Fitting a minibinder to the loops of signal peptidase I

A surface made mostly of loops poses an awkward chemical problem. The site considered here, on signal peptidase I from Verrucomicrobiaceae, is rich in glycine, serine and alanine, with a few larger hydrophobic and polar side chains among them. A binder must cover the nonpolar patches while finding partners for the polar groups that it takes away from water.

The target sequence is: MAKNKMPIKMISRSFAAVVIVASLVGCTKKKMRYESASMEPAIKSGEVIYVDLKAYSGVGPIRWDVVVFESPVGGGGHWASRVVGLPGETIDIRSGNVVIDGKEETLPPRLSIGGYKLPKGDLASSAPGPVSFPFKIPAGSYFVLGDNVGNALDSRYWGGLDDAKILGKVPGK

The starting design, an 82-residue minibinder, is: MKKHLEVHWRDEDGTLSTIFISREKDGKFSIWFFYGDEPPIYLEVDPSKEKVRKSLEELAEEYPIPEEVIEEILEFVEEELN

Co-folded model of the target and the binder:
């Protein structure tokens, strides 16, 4: 029975990403189906996305990039999240907004128009782990958030994302 | 490659719930439960269908978790244990 046929309650499963291996010189995009709700509305659950595997050749992610990376919490698989904090920065999440190095972060216009929202308020983690705010992002690591901030298992709960785990960029998001 | 399962659903009042379960390198299951805007609940459970069921049923005593969600998660657990 297709889960989408239930009346008002929807149940979906996340799968391991389906990978189309780039097979030729010059083919740098990797096709994935993203089954998580964590990046809604930017990436809808079940949406096919394309990952630019060469986006970070020689340079790292910039703030607000959407990156695809190997899961940092058991089980493997690939996740997508938005880069909010850069290596060496100190990030805090307080009532009102996200704060980087003591300054409230201002969204770029394209994300503001798209309805992207940073998390607000104190975010108590129920998990044992290294994240307490303010959080100093280690060298070579990023702090990422899902766009669907109420339903995203992201850096708020598992800390810095090692740049070695980043596969590439989801362009245009 | 290790697998994970994410199950998300809305109840009748529109509240979004998500359970994220994965198998860790040490063989245990990590369970994250997100309910609306509440802080998430994290559980680490020994690799047993029976223990995972018990943990999910305890959550369901306090949160509106459909039985079909529990059964889908247990199906995933069974697959990972084989």
């Amino acid at each position: 029975m297709a889960k989408n046929k239930m009346p008002i309650k929807m149940i979906s499963r996340s799968f391991a990403a389906v990978v189309i291996v780039a097979s030729l010189v010059g083919c740098t995009k990797k096709k994935m189906r993203y089954e998580s709700a964590s990046m809604e509305p930017a990436i809808k659950s079940g949406e096919v996305i394309y990952v630019d595997l060469k986006a970070y050749s020689g340079v790292g992610p910039i703030r607000w990039d959407v990156v695809v990376f190997e899961s940092p919490v058991g089980g493997g698989g690939h996740w997508a999240s938005r880069v909010v904090g850069l290596p060496g920065e100190t990030i805090d999440i307080r009532s009102g907004n996200v704060v980087i190095d003591g300054k409230e972060e201002t969204l770029p216009p394209r994300l503001s128009i798209g309805g992207y929202k940073l998390p607000k308020g104190d975010l108590a983690s129920s998990a044992p782990g290294p994240v307490s705010f303010p959080f100093k992002i280690p060298a070579g690591s990023y702090f990422v958030l899902g766009d669907n901030v109420g339903n995203a298992l992201d850096s708020r709960y598992w800390g810095g994302l090692d740049d070695a785990k980043i596969l590439g960029k989801v362009p245009g998001k | 490659m290790k697998k994970h399962l994410e199950v998300h659903w809305r109840d009748e009042d529109g509240t979004l719930s998500t359970i994220f379960i994965s198998r860790e390198k040490d063989g245990k299951f990590s369970i994250w439960f997100f309910y609306g805007d509440e802080p998430p609940i994290y559980l680490e459970v020994d690799p047993s269908k029976e223990k995972v069921r018990k943990s999910l049923e305890e959550l369901a005593e306090e949160y509106p978790i459909p039985e079909e969600v529990i059964e889908e998660i247990l199906e995933f657990v069974e697959e990972e244990l084989n």

All structures and outcomes here are computed predictions, untested by experiment. Each design makes one or more swaps in the running best, initially the starting design, and is compared with it.

1. If E12K is introduced into the binder, predicted binding stays about the same. Position 12 lies in a loop, and neither glutamate nor lysine holds a steady contact with the target, which may explain why reversing the charge matters so little. The swap is not kept.

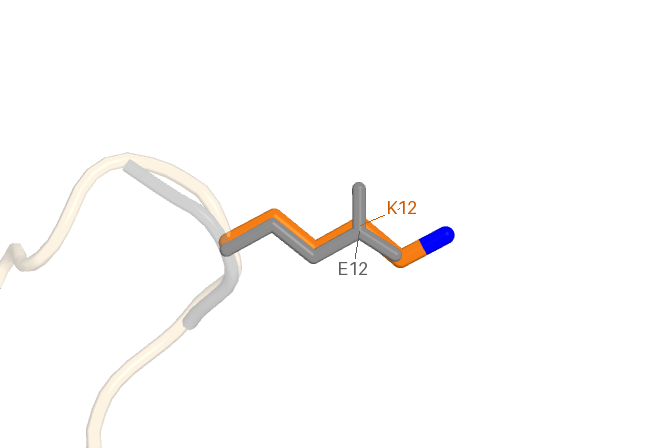
E12K, with no target residue near enough to draw; the close-ups show old side chains in gray, new ones in orange and target residues in blue. Only one of the repeated predictions is pictured each time, with dashes for its possible hydrogen bonds; only those that persist from model to model count as bonds in the text.

2. H4L+K25E+Y35H leaves predicted affinity essentially as it is. On strand 1, H4 only grazes the target, whereas leucine rests against target W79. Positions 25 and 35 have no lasting contact before or after. The added hydrophobic contact brings no evident benefit in this combination, and the starting design remains the running best.

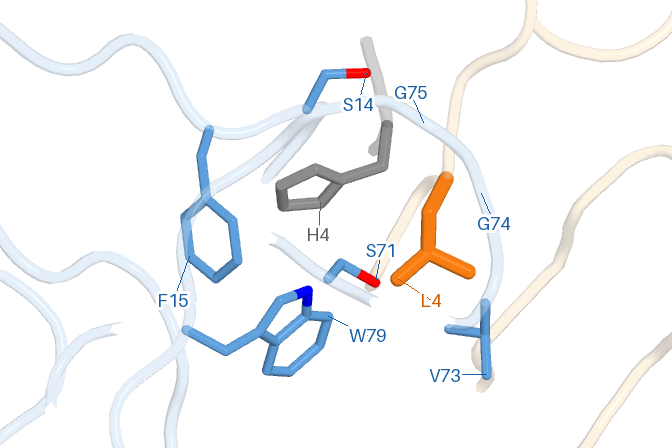
H4L among target residues including V73, G75 and W79.

3. Once F20L is introduced, the design is predicted to bind more weakly. F20, on strand 2, lies against target L153, and with leucine there the complex can no longer be modelled with confidence. Leucine is hydrophobic too, so the position probably needs the reach or flat face of the ring. F20 stays.

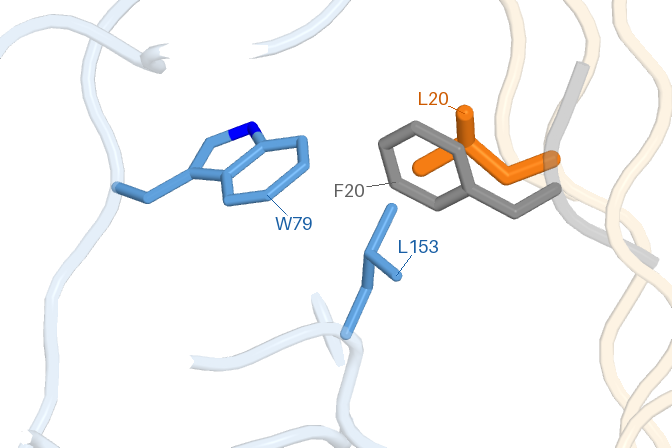
F20L with target W79 and L153.

4. If H4K+H8Y+E72D is introduced, predicted binding weakens greatly, and no reliable arrangement of the two proteins emerges. Of the replaced residues, only H8 on strand 1 has a steady contact, with target A37; H4 is marginal, and E72 on helix 2 has none. Tyrosine may be too large at position 8, although lysine at position 4 could also be responsible. The swaps are discarded.

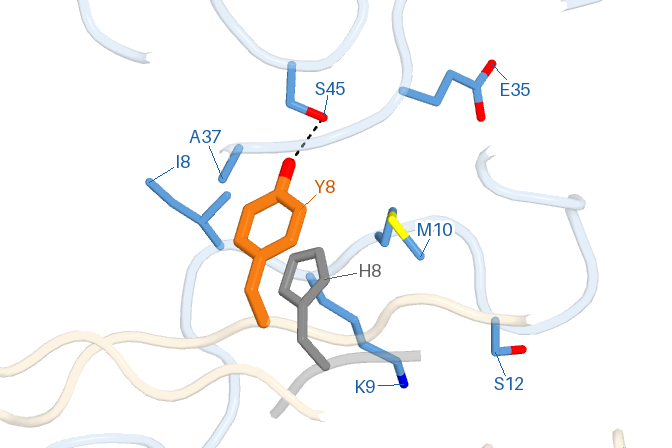
H8Y near target E35, A37 and S45.

5. E6L sharply lowers predicted affinity. E6, on strand 1, lies against target S36 and hydrogen-bonds both to that serine and to the backbone of target A37. Leucine can make neither bond, and the variant has no dependable placement on the target. This spot appears to need a polar partner, and E6 is retained.

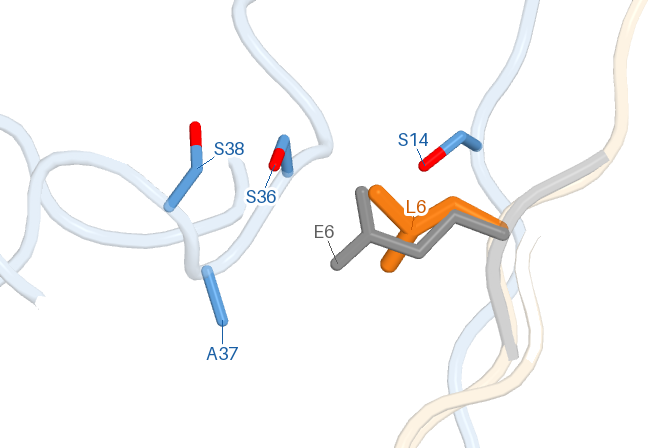
E6L beside target S36 and A37, with the variant laid onto the earlier pose.

6. With L5R+E24Q+Y42W, the design is predicted to be neither tighter nor weaker. On strand 4, Y42 touches target A127 and P128; tryptophan adds target L123 and S126, and a backbone hydrogen bond to target K120. The binder shifts, gaining some contacts and losing another elsewhere. Meanwhile, position 5 gives up target R13, and position 24 loses its bond to the backbone of target G74. Gains and losses may cancel, and the running best is unchanged.

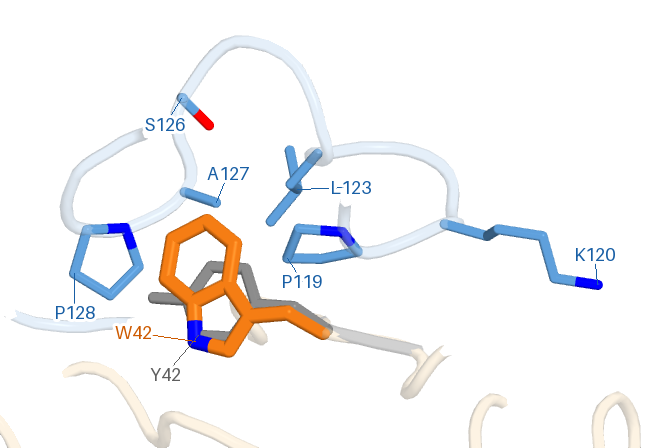
Y42W with target K120, L123, S126, A127 and P128, the old binder laid onto the new pose.

7. If F34V is introduced, binding is expected to weaken greatly. From strand 3, F34 covers target N151, A152, L153 and Y157. With valine, the binder finds no convincing position. A short, branched side chain presumably cannot span the patch that the ring covers, so F34 stays.

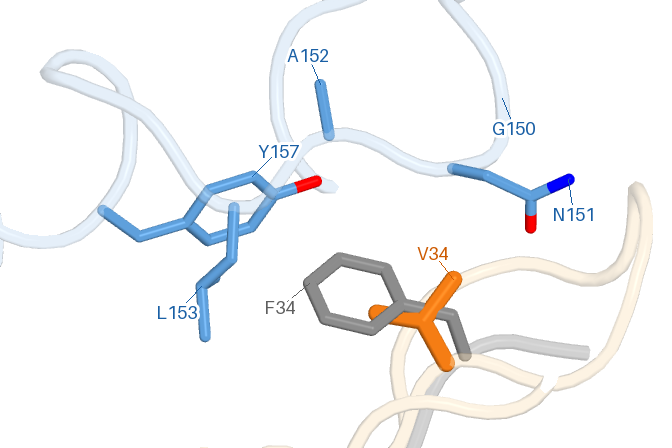
F34V facing target N151, A152, L153 and Y157.

8. E75R leaves computed affinity about where it was. This helix 2 position makes no steady target contact with either charge. Elsewhere, binder K3 picks up target G75 and binder E12 picks up target M6, to no evident advantage. The swap is not carried forward.

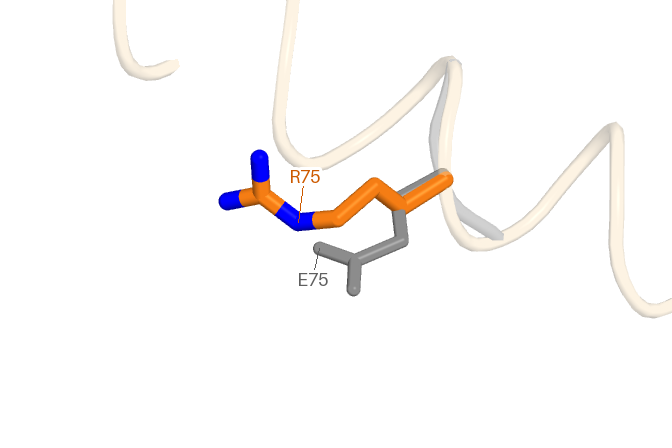
E75R, with the old binder laid onto the new pose and no target residue near enough to draw.

9. Once H8Y+R10D+P40L is introduced, the design becomes a much weaker binder in the prediction, with no trustworthy pose. Beforehand, H8 touches target A37, R10 on strand 1 brushes target M10, and the loop residue P40 rests on target Y157. H8Y has now appeared in two large losses, but never alone. An aspartate near target E40, or the loss of the rigid proline, could also hurt. None of the swaps is kept.

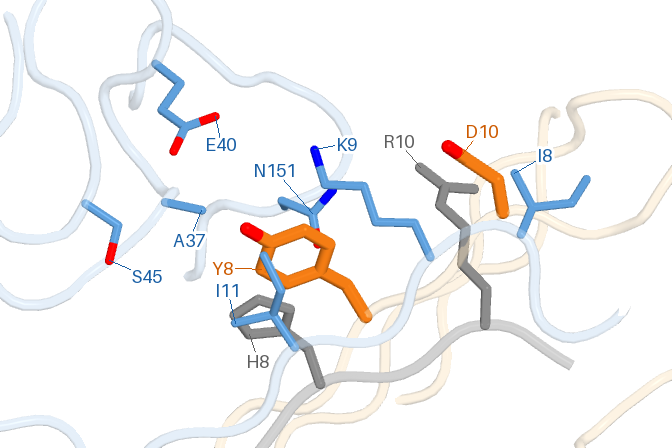
H8Y and R10D near target K9, A37, E40 and S45.

10. If E24D+F34L+I41L is introduced, predicted binding falls steeply, and the modelled complex becomes uncertain. The swaps shorten the side chain that bonds to the backbone of target G74, remove the ring covering target L153 and Y157, and alter a strand 4 residue with no steady contact. Given the result for F34V, losing the ring is the likeliest cause, though it is not isolated here. The starting design stands.

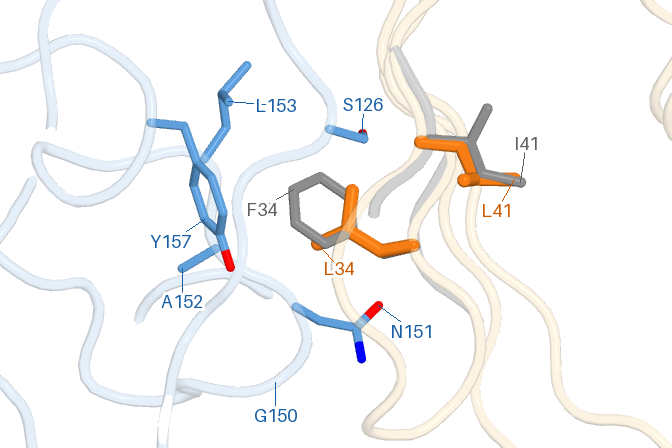
F34L and I41L with target S126, N151, L153 and Y157, the variant laid onto the earlier pose.

11. H4E greatly improves predicted affinity. Where histidine only skims the surface, glutamate hydrogen-bonds to target S71, W79 and the backbone of G75, and packs against target V73, G75 and W79. The binder shifts, making new contacts through H8, L16 and S22 while losing the bond from E6 to target A37 and the contact of W32 with target A127. A carboxylate can accept hydrogen bonds from a hydroxyl, an indole NH and a backbone NH, which plausibly explains why it succeeds where leucine and lysine, in their combinations, do not. This design becomes the running best.

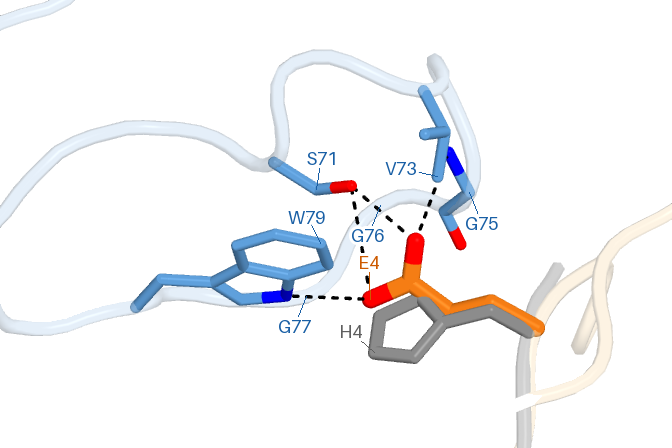
H4E with target S71, V73, G75 and W79, the old binder laid onto the new pose.

12. Once E12K+I41T is introduced, the design is predicted to bind more tightly. I41 is only at the fringe of target L123, neither new residue holds a steady contact, and binder S22 loses target V73. The contacts do not explain the gain. E12K alone was neutral, but in a binder without H4E, so I41T cannot safely take the credit. Both swaps join the running best.

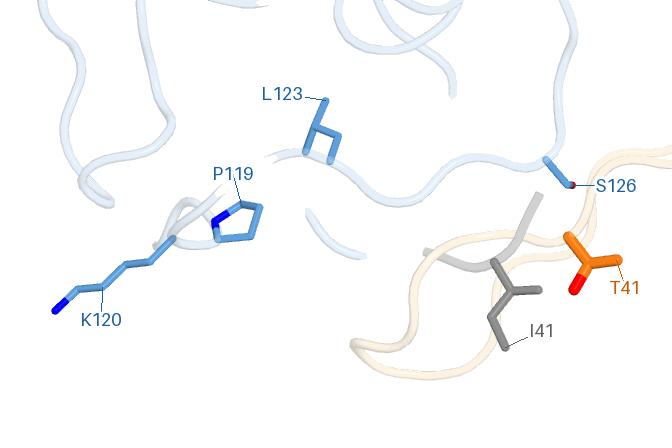
I41T near target P119, K120, L123 and S126.

13. If F34W+Y42H is introduced, predicted binding weakens. Tryptophan keeps target N151, A152 and L153 and reaches target G150, but loses target Y157. Histidine retains only target A127 from the S126–P128 stretch that Y42 touches. Binder T18 also loses its backbone hydrogen bond to target N151, while K12 gains a contact with target K5. The larger ring may fit less well, the smaller one may cover too little, or both. Neither swap is kept.

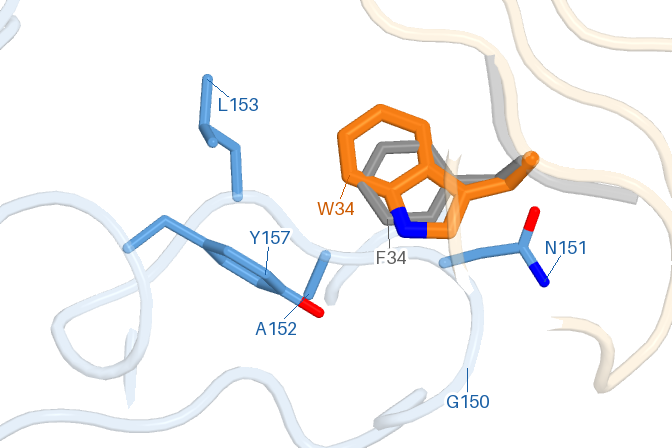
F34W with target G150 to L153 and Y157, the old binder laid onto the new pose.

14. T18I+Y42R greatly reduces predicted affinity and leaves the binder's placement in doubt. T18, on strand 2, hydrogen-bonds to target N151 through both its backbone and its side chain, and isoleucine lacks the hydroxyl. Arginine replaces a ring lying on target S126, A127 and P128 with a flexible, charged chain. Either change could be costly, and the running best is unchanged.

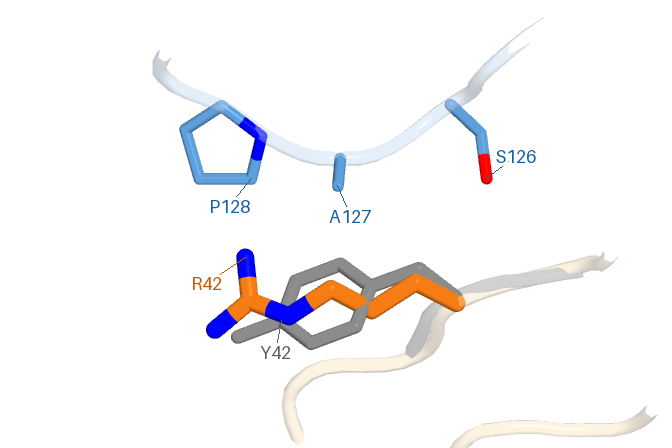
Y42R with target S126, A127 and P128, the variant laid onto the earlier pose.

15. With W32V+F34D, the design is expected to be a far weaker binder, and no credible complex is found. These two strand 3 rings both cover target L153 and Y157. Valine removes much of that cover, and aspartate would put a charge against a largely nonpolar patch. Since F34V alone causes a large loss, the separate cost of W32V is unknown. Both rings stay.

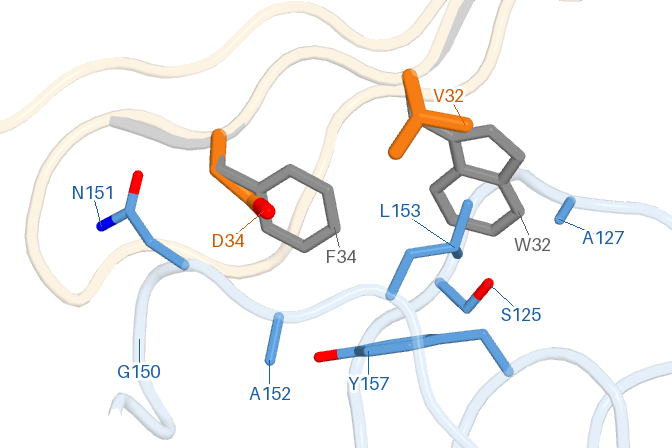
W32V and F34D facing target N151, A152, L153 and Y157, the variant laid onto the earlier pose.

16. If E24M+S55K+E62K is introduced, predicted binding improves. In the running best, E24 on strand 2 no longer has a steady target contact, and methionine gains none. Neither do the two lysines on helix 1. The binder becomes less negatively charged, which might matter, but the contacts offer no explanation. All three swaps pass into the new running best.

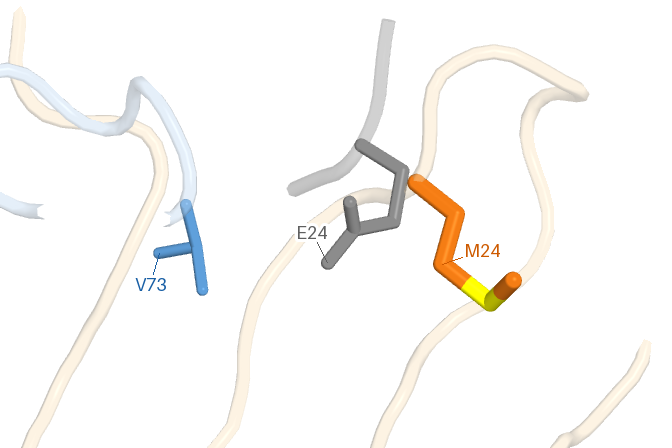
E24M near target V73.

17. T18Y+F34Y weakens predicted affinity by a wide margin, leaving no reliable pose. Both original residues meet target N151, T18 by hydrogen bonding and F34 by packing. Tyrosine keeps a hydroxyl at position 18 but holds it much farther out, and at position 34 it adds one to a closely packed ring. Crowding is a reasonable inference, although the two effects cannot be separated. The swaps are dropped.

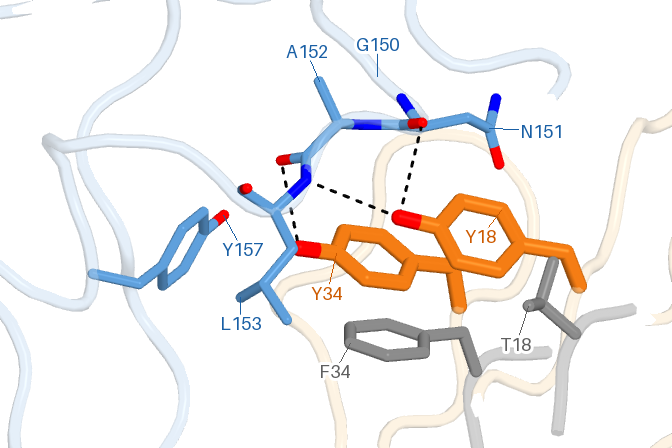
T18Y and F34Y around target N151, with A152, L153 and Y157.

18. Once E6M+L16Q+P39A is introduced, the design becomes a much weaker predicted binder. Methionine still touches target S36 but loses the hydrogen bond. On strand 2, position 16 trades packing on target N151 for a hydrogen bond to target N148, and A39, in a loop, gains target K120. Binder H8 loses both its contact with target S36 and its bond to target S45. As with E6L, removing the carboxylate is a likely contributor, and the new contacts do not compensate. The swaps are not kept.

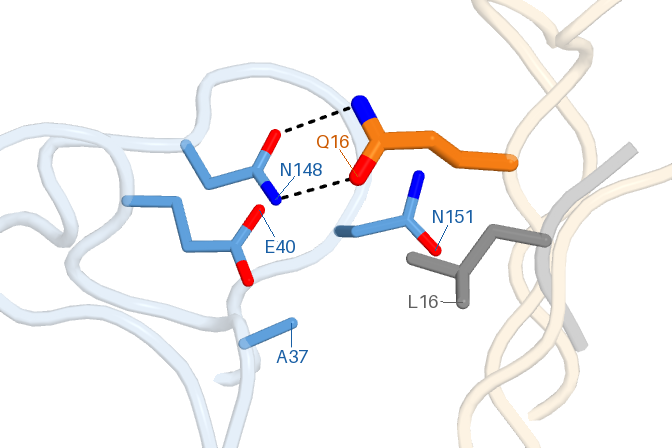
L16Q with target A37, E40, N148 and N151.

The best design overall is design 16, which carries H4E+E12K+E24M+I41T+S55K+E62K. It is predicted to bind far better than the starting design, and its interface is modelled with confidence.

Its sequence is: MKKELEVHWRDKDGTLSTIFISRMKDGKFSIWFFYGDEPPTYLEVDPSKEKVRKKLEELAEKYPIPEEVIEEILEFVEEELN

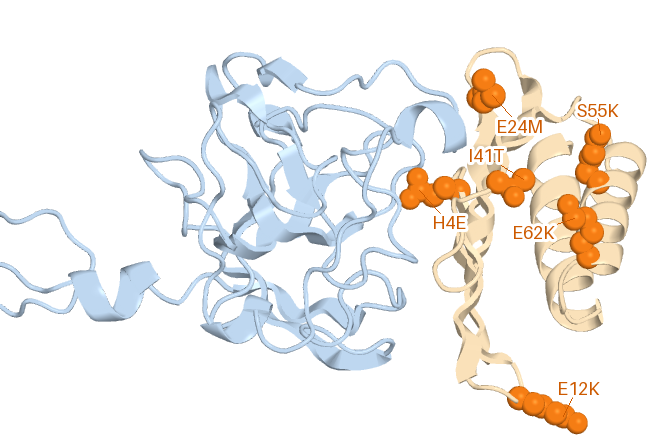
The final complex, with the target in pale blue, the binder in pale orange and the side chains that differ from the start as orange spheres.

The predictions favor a binder that meets this target with polar side chains along strand 1. Glutamate at position 4, bonding to target S71, W79 and the G75 backbone, gives the clearest gain from a single swap. Position 6 favors a hydrogen-bond acceptor for target S36, again glutamate. In the final model, H8 bonds to target S45 and R10 forms a salt bridge with target E40, although neither position is tested alone.

Beside these, the predictions favor aromatic cover. F20 lies on target V73, W79 and L153; W32 and F34 share target L153 and Y157; and P40 also rests on that tyrosine. Target N151 is surrounded by packing from L16 and F34 and by hydrogen bonds from T18 and the G36 backbone, so a small hydroxyl-bearing side chain seems to suit position 18.

The changes to avoid, on these predictions, are nonpolar replacements for E6 and smaller side chains at positions 20 and 34. Every design that replaces F34 fares worse, even with another aromatic ring, as does every design that replaces H8 or T18, though those swaps always come with others. Positions without steady target contacts offer more freedom and sometimes a predicted gain, but an added contact is no guarantee of one.